# Shaping a nanobody against a bacterial transcriptional activator domain-containing protein

The target was a bacterial transcriptional activator domain-containing protein from an unclassified member of the Myxococcales, possibly just one domain of it. Its binding site lay on helices and mixed charged side chains with nonpolar patches.

Target sequence: MELMRQRNSSVTDLHAQVSDALRLGRVAEALELYERMEKKKPNEPRWSHRKGELLHKMGRDLDAWMAYQRAVELYAAQGFEARAAATAKLMQQLQTHHSA

Starting nanobody: QVQLVESGGGLAQAGGSLRLSCAASGRTDWINLMAWFRQPPGKEREFVAAGSWVLGKTYYADSVKGRFTISRDNAKNTVYLQMNSLKPEDTAVYYCAATDFLTPTPPELYDYWGQGTQVTVSS

In silico complex, binder last:
């Protein structure tokens, strides 16, 4: 079972696997793949951002907030200030919904 | 590499209709969401509508809900914006954008943009 999960482990292959899982409604698989990508590319903010989007869709808004916060920190550390600010806006929208 | 080509812009009268098209070509398998933005004269670019292909959802700005409809041709990587009940305030350059994010984002997070097409609505 685990061997089949390792077959296509390149960044490009994992990106395609996530898209396929999402099209088939396999949310738990997509989340697991995002977490694997974060471990493989810990300085890539896009994986944390997309994980946040998925977690928000699942109704896990606190977890989504933490994933977006990681993406903001990574964008800022790499000098992508406009992207950091844009992602922070998405994070703030989650706080509004969280105050219920 | 993705290329986006808009068409269908032009002049319309208030109350009229226009249909914009955005055809995507190249490595389109990376695209999860396509969106329309517009930039009115003297204003910042603003979100209009988006379709998430992987989530099967559509999104609209409040100012266009009930008047504009986004749709997709599944056989082609083409997204349409049907604009009905046009108003002079819909006058803007309309831009198509694409991203591998799952839901609408601020414009700084879109990876691919078209050249824009002018829509002018006269009274």
């Amino acid at each position: 079972m685990e061997l089949m999960r390792q077959r296509n482990s390149s960044v490009t292959d994992l990106h395609a696997q996530v898209s396929d899982a999402l099209r088939l409604g396999r949310v738990a698989e997509a989340l697991e793949l995002y977490e694997r990508m974060e471990k493989k590319k810990p300085n890539e903010p896009r994986w944390s951002h997309r994980k946040g989007e998925l977690l928000h869709k699942m109704g896990r808004d606190l977890d989504a907030w933490m994933a977006y916060q990681r993406a903001v920190e990574l964008y800022a550390a790499q000098g992508f200030e406009a992207r950091a600010a844009a992602t922070a806006k998405l994070m703030q929208q989650l706080q509004t919904h969280h105050s219920a | 590499q993705v290329q986006l080509v808009e068409s269908g812009g032009g002049l319309a009268q208030a109350g009229g209709s226009l249909r914009l098209s955005c055809a995507a070509s190249g490595r389109t398998d990376w695209i999860n969401l396509m969106a329309w933005f517009r930039q009115p004269p003297g204003k910042e670019r603003e979100f209009v509508a988006a379709g998430s292909w992987v989530l099967g959802k559509t999104y609209y700005a409040d100012s266009v809900k009930g008047r504009f409809t986004i749709s997709r041709d599944n056989a082609k990587n083409t997204v349409y914006l049907q604009m009905n009940s046009l108003k002079p305030e819909d006058t803007a350059v309309y831009y198509c954008a694409a991203t591998d994010f799952l839901t609408p984002t601020p414009p700084e997070l879109y990876d691919y943009w078209g050249q824009g097409t002018q829509v002018t609505v006269s009274s």

Residues are numbered sequentially along each chain, not by an antibody scheme. All structures and binding outcomes here were computed, and none was measured in the lab.

At the start, the binder's CDR3 loop made most of the contacts. Its D100 formed salt bridges with target R46 and R50, F101 lay against target R46, H49, R50 and E53, and L102 and T103 hydrogen-bonded to target E53. Binder P106, E108 and L109 covered target Y75, A82, R83, A86 and L90. Outside CDR3, binder W30 met target T12 and H15, and binder V54 met target L22.

Every mutation was made in the binder, on the best design so far, called the current lead.

## 1. L109F

Next to the current lead, the L109F mutant was predicted to bind worse. The phenylalanine kept leucine's contacts with target Y75, R83 and A86 and added H49, while binder E108 gained a backbone hydrogen bond to R83. However, binder P106 lost target A86 and L90, suggesting that the ring was accommodated at its neighbour's expense.

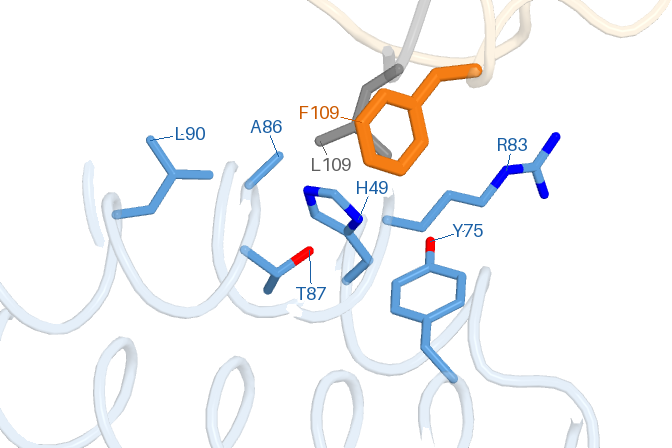
L109F near target H49, Y75, R83 and A86, with the old side chain gray, the new one orange and target residues blue. The close-ups each come from a single predicted structure, whose polar contacts are dashed; a bond that most other predictions lack is treated as absent in the text.

## 2. T103V

According to the prediction, T103V bound worse than the current lead. Threonine had hydrogen-bonded to target E53 through both backbone and side chain, whereas valine only rested against it. Binder L109 also lost target Y75. The two side chains are similar in shape, so the missing hydroxyl was the likely cause.

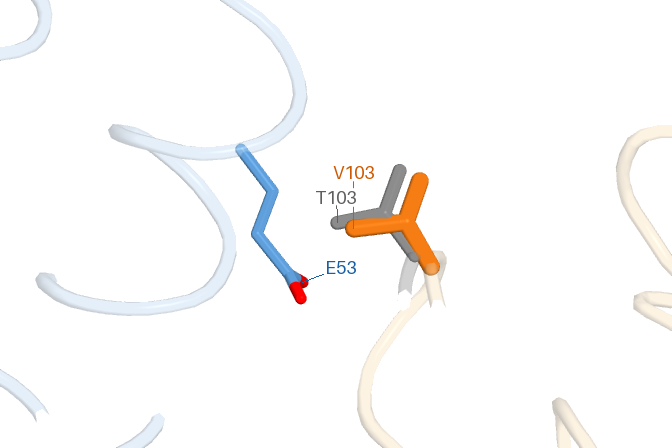
T103V beside target E53.

## 3. N32L+T99S

The N32L+T99S mutant showed improved predicted binding and became the current lead. In CDR1, asparagine had only grazed target S19, while leucine settled against target H15. Position 99 made no lasting contact with either side chain. Binder D100 and L102 also gained packing against target R50 and L54, respectively. Added nonpolar contact may have helped, but neither mutation was tested alone.

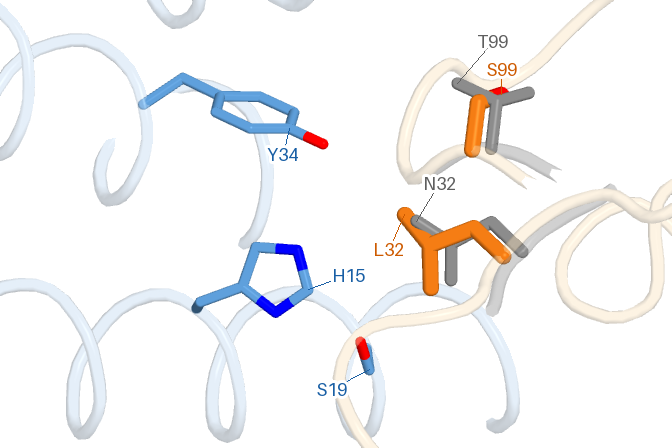
N32L+T99S with target H15, S19 and Y34.

## 4. L102R

With L102R, predicted binding suffered greatly. Leucine had lain against target E53 and L54, with its backbone hydrogen-bonded to E53. The mutant could not be placed reliably on the target. Although arginine might seem a natural partner for E53, a long, charged side chain probably fitted poorly beside L54 and the nearby target R50.

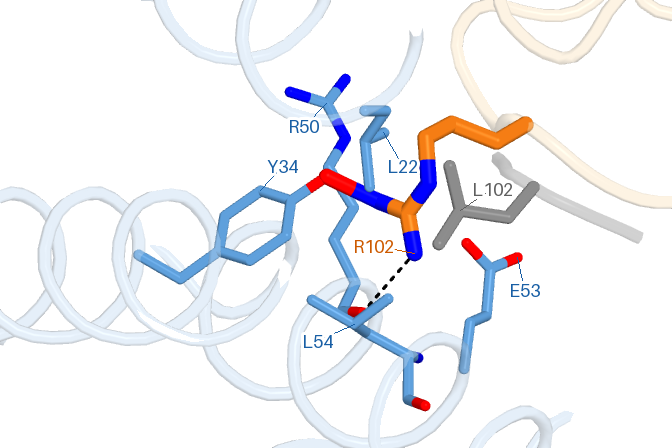
L102R with target L22, R50, E53 and L54.

## 5. L109M

What L109M produced was weaker predicted binding. Methionine kept target Y75 and R83 and traded A86 for H49. Binder E108 gained a backbone hydrogen bond to R83, but binder P106 lost target L90 and binder W30 lost target T12. The flexible chain may have supported the surrounding contacts less well than leucine.

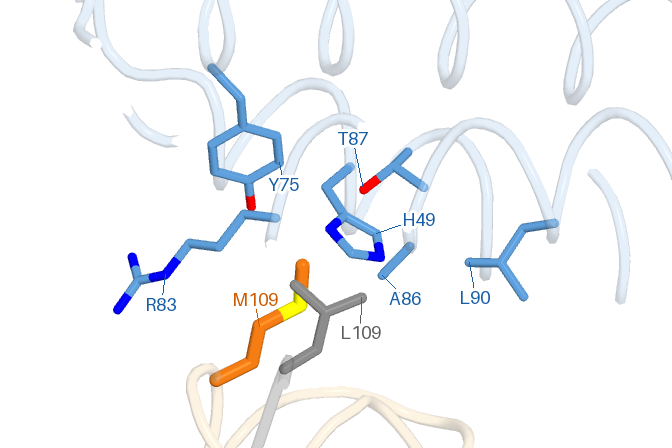
L109M among target H49, Y75, R83, A86 and L90.

## 6. P104Y

Compared with the current lead, P104Y was predicted to bind far worse. Proline had only brushed target L90, and tyrosine found no stable partner, while binder L109 shifted from target Y75 to H49. These small contact changes did not explain so large a loss. Proline restricts the backbone, so it may have held CDR3 in shape.

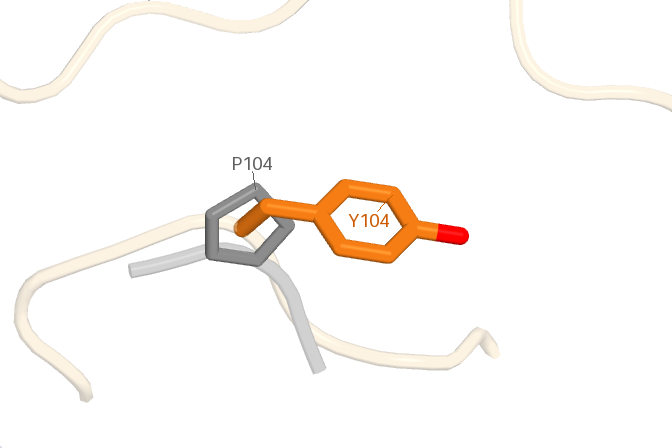
P104Y, with no target residue close enough to be drawn.

## 7. L102F+T103K

The prediction put L102F+T103K far below the current lead. F102 retained leucine's contacts with target E53 and L54 and added L22. K103 hydrogen-bonded to target H56 but gave up both of threonine's bonds to E53, and binder D100 lost its packing against target R50. Losing the E53 bonds was a plausible cause, as with T103V, though the phenylalanine could have contributed.

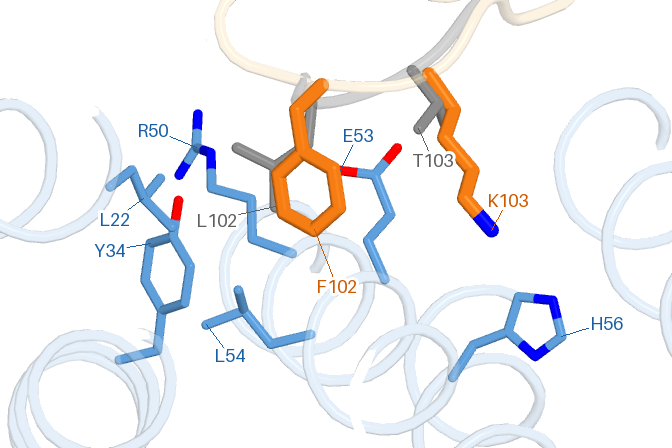
L102F+T103K with target L22, E53, L54 and H56.

## 8. L109Y

The L109Y mutant showed greatly reduced predicted binding. Tyrosine lay against target H49 and Y75 and hydrogen-bonded to T87 and the backbone of R83, but lacked leucine's packing against R83 and A86. Binder W30, V54 and P106 lost target T12, R23 and L90, respectively. Satisfying the hydroxyl may have pulled the binder out of position.

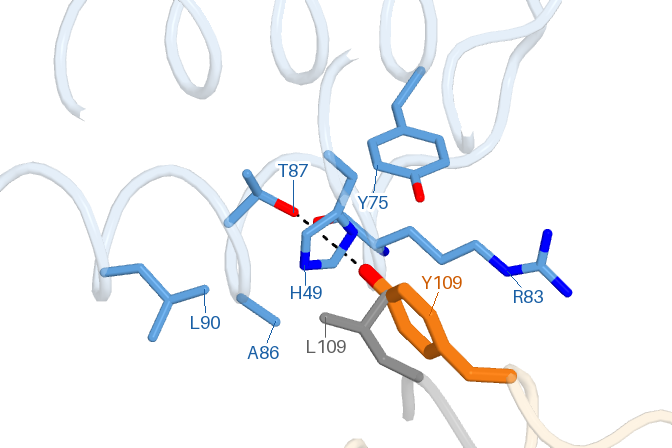
L109Y among target H49, Y75, R83, A86 and T87.

## 9. P106L+P107K

With P106L+P107K, predicted binding improved, and this mutant became the current lead. L106 covered target A86 and L90 as proline had, and position 107 still had no stable partner. Binder E108 gained a backbone hydrogen bond to target R83, and binder L109 reached target H49.

In exchange, binder V54, D100 and L102 lost packing against target R23, R50 and L54, respectively, and binder K57 came near the like-charged target K57. Removing two prolines may have let the loop settle better, but their separate effects were unknown.

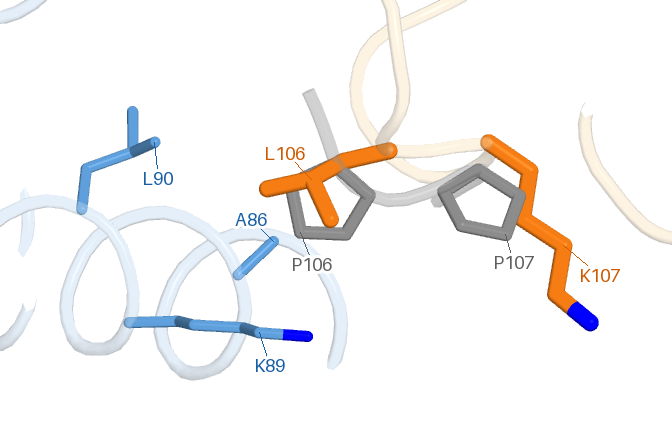
P106L+P107K with target A86, K89 and L90.

## 10. L102I+L109I

L102I+L109I produced much weaker predicted binding. I102 preserved the contacts with target E53, but I109 left target R83 and A86 and scarcely reached H49. Binder L106 also lost target L90, although binder D100 gained contacts with target R50. Isoleucine branches closer to the backbone than leucine, which may have suited position 109 poorly, though I102 could not be excluded as a cause.

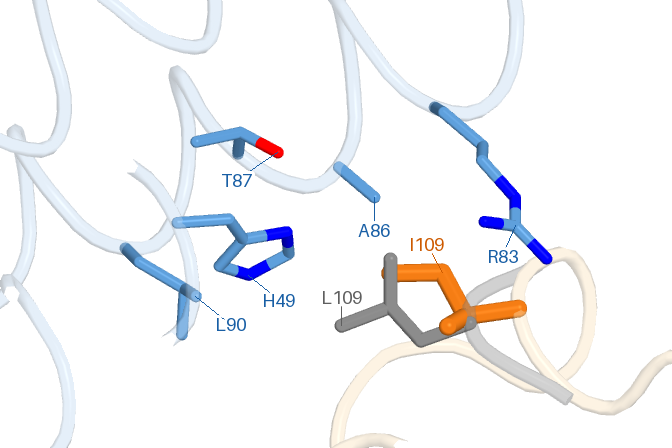
L109I with target H49, R83, A86 and L90.

## 11. W30F

Next to the current lead, W30F was predicted to bind about equally well and was not kept. In this lead, tryptophan lay against target L14 and H15, with a backbone hydrogen bond to H15. Phenylalanine lay against T12 and H15 instead. Binder L102 gained target K57, while binder E108 lost target A82, so the exchanges apparently balanced.

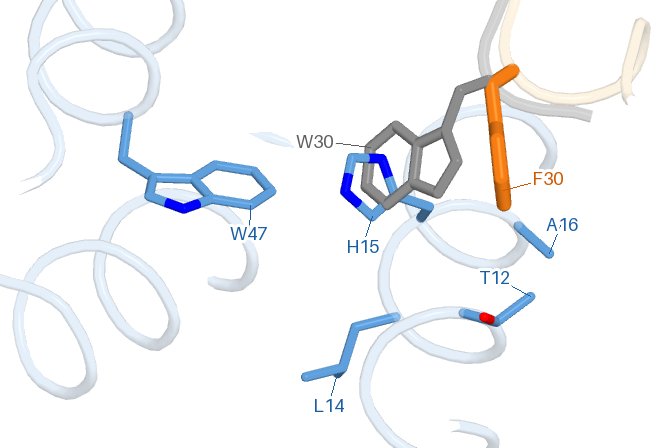
W30F near target T12, L14 and H15.

## 12. W30G

According to the prediction, W30G bound much like the current lead, which stayed in place. Glycine lost target L14 and the hydrogen bond to H15, leaving only a faint touch on H15, while binder V54 gained target S19. Since the whole side chain could go, tryptophan's contacts probably contributed little.

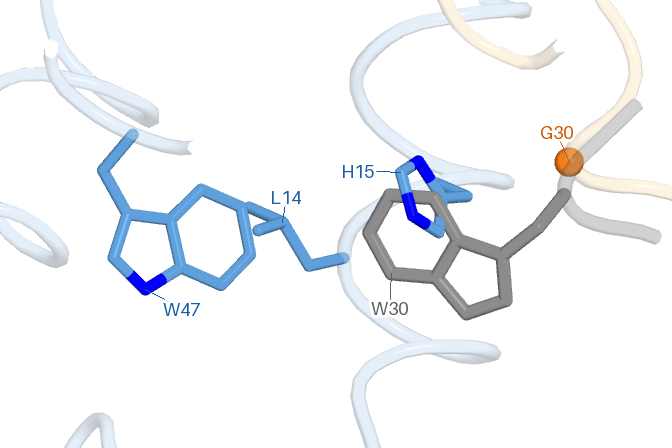
W30G near target L14, H15 and W47.

## 13. L106W

The L106W mutant showed reduced predicted binding. Tryptophan kept target A86 and L90 and extended to K89 and Q93, so lost contacts did not explain the result. The large ring may have fitted the small nonpolar patch less well, gaining little from its new polar neighbours.

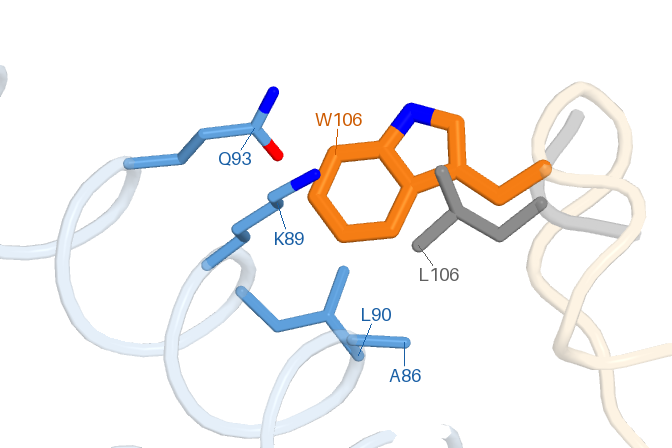
L106W with target A86, K89, L90 and Q93.

## 14. L55F+E108T

With L55F+E108T, predicted binding fell sharply. In CDR2, F55 rested against target K57 as leucine had. T108 kept target A82 and the backbone hydrogen bond to R83, but traded packing against A86 for R83. Binder L106 and L109 lost target L90 and A86, respectively, while binder D29 and D100 gained backbone hydrogen bonds to target S19 and R50. Poorer coverage of the nonpolar patch may have mattered, but neither mutation was isolated.

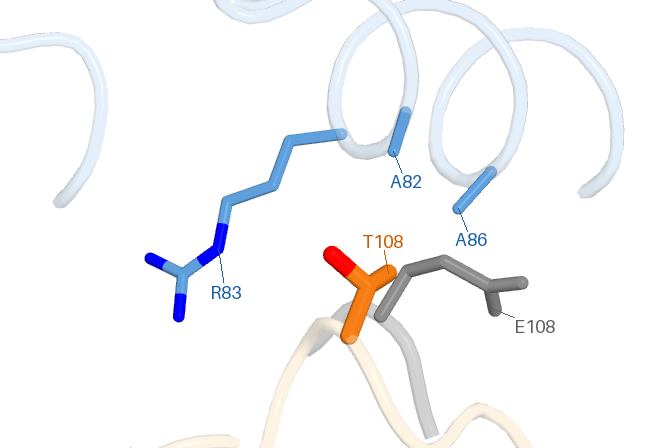
E108T beside target A82, R83 and A86.

## 15. F101S+Y110Q

What F101S+Y110Q produced was far weaker predicted binding, with no dependable placement on the target. Binder F101 had spanned target R46, H49, R50 and E53, whereas Y110 had only skimmed target R83. Serine cannot replace a ring lying across long side chains, making F101S the likelier cause, although Y110 might have supported the loop.

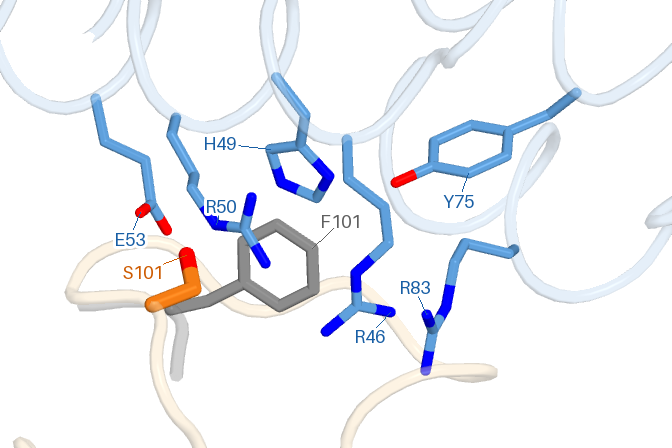
F101S laid onto the earlier design's pose, with target R46, H49, R50 and E53.

## 16. L55N+K57P

Compared with the current lead, L55N+K57P was predicted to bind worse. N55 exchanged leucine's packing against target K57 for a hydrogen bond to the backbone of target R23. P57 removed the close approach of the two lysines, and binder D100 gained target H15. Lost packing or a proline-distorted CDR2 may have outweighed these gains.

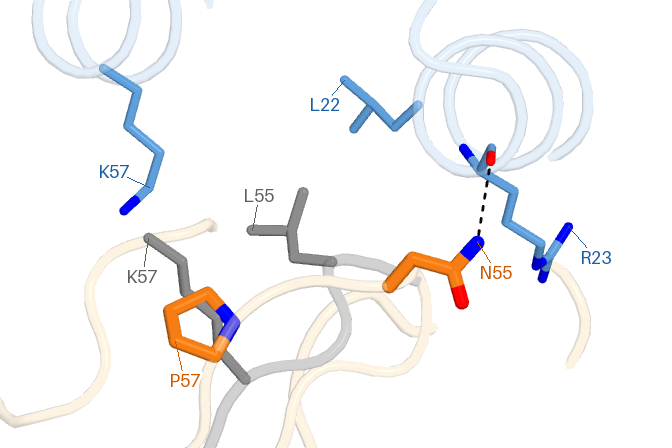
L55N+K57P with target L22, R23 and K57.

## 17. L109F

According to the prediction, L109F bound better than the current lead and replaced it. Phenylalanine kept target H49, R83 and A86 and added T87 and L90, while binder V54 regained target R23.

The same mutation had been unfavorable in mutant 1, where binder P106 lost its contacts. Here L106 kept them. Four positions had changed in between, and the nearby P106L+P107K pair plausibly let the loop accommodate the ring.

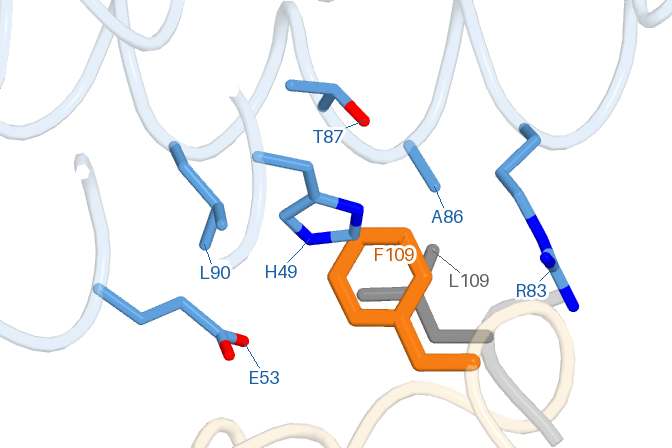
L109F among target H49, R83, A86, T87 and L90.

## 18. W30S+L106P

The W30S+L106P mutant showed greatly reduced predicted binding. S30 still touched target H15, as tryptophan had, but P106 kept only target A86 and lost L90. Binder F109 traded target T87 for Y75, and binder E108 and V54 lost target A86 and R23, respectively. Position 30 had tolerated even glycine, so the restored proline was the likelier cause, though it was not tested alone.

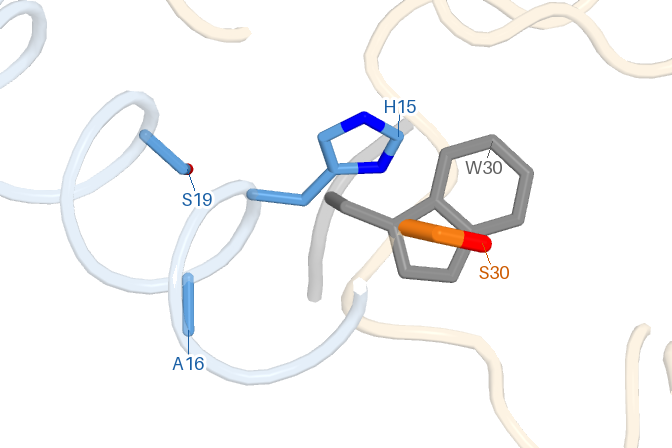
W30S near target H15, A16 and S19.

## 19. T103N+F109E

With T103N+F109E, predicted binding suffered badly. N103 lost both hydrogen bonds to target E53, retaining only marginal contact with E53 and L90. E109 touched and hydrogen-bonded to target H49, but abandoned R83, A86, T87 and L90 and brought its negative charge near E53. Either mutation could plausibly have caused the loss.

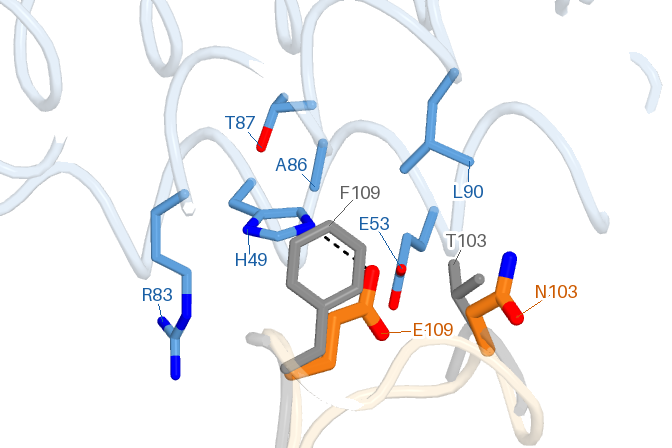
T103N+F109E with target H49, E53, R83, A86, T87 and L90.

## The final design and what the target wanted

The best design was mutant 17, carrying N32L+T99S+P106L+P107K+L109F. It was predicted to bind far better than the starting nanobody, with a confidently modelled interface.

Final sequence: QVQLVESGGGLAQAGGSLRLSCAASGRTDWILLMAWFRQPPGKEREFVAAGSWVLGKTYYADSVKGRFTISRDNAKNTVYLQMNSLKPEDTAVYYCAASDFLTPTLKEFYDYWGQGTQVTVSS

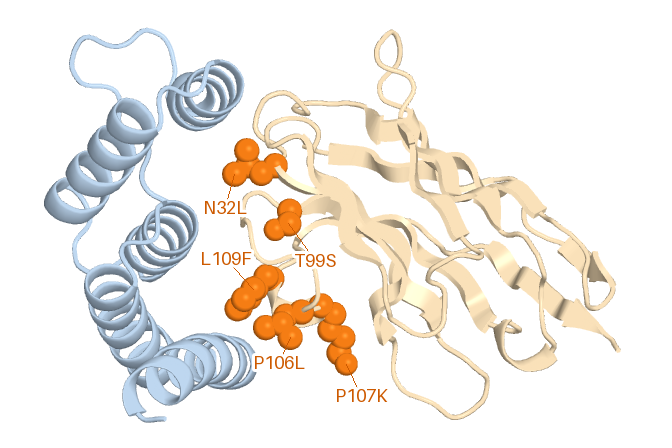
The final complex, with the target pale blue, the binder pale orange and side chains that differ from the start as orange spheres.

The predictions favored an interface carried by CDR3. In the final model, acidic D100 paired with target R46 and R50, and D111 with target R46 and R83, though neither was varied. Aromatic F101 lay across target R46, H49, R50 and E53. Leucine at binder position 102 suited target L54, and T103 supplied a hydroxyl for target E53.

Around target A86 and L90, the predictions favored nonpolar side chains: leucine at binder position 106 and phenylalanine at 109, the latter only once the prolines at 106 and 107 had been replaced, alongside N32L+T99S. Binder E108 bordered this patch and held target R83 through a backbone hydrogen bond. Binder position 30 seemed to need no particular side chain.

The models argued against arginine at binder position 102, losing the hydroxyl at 103, tyrosine in place of P104, tryptophan at 106, and methionine or tyrosine at 109 in the loop where they were tried. Less certainly, because they came in pairs, they also disfavored a small residue at 101 and isoleucine or glutamate at 109. New hydrogen bonds often failed to make up for disturbed packing.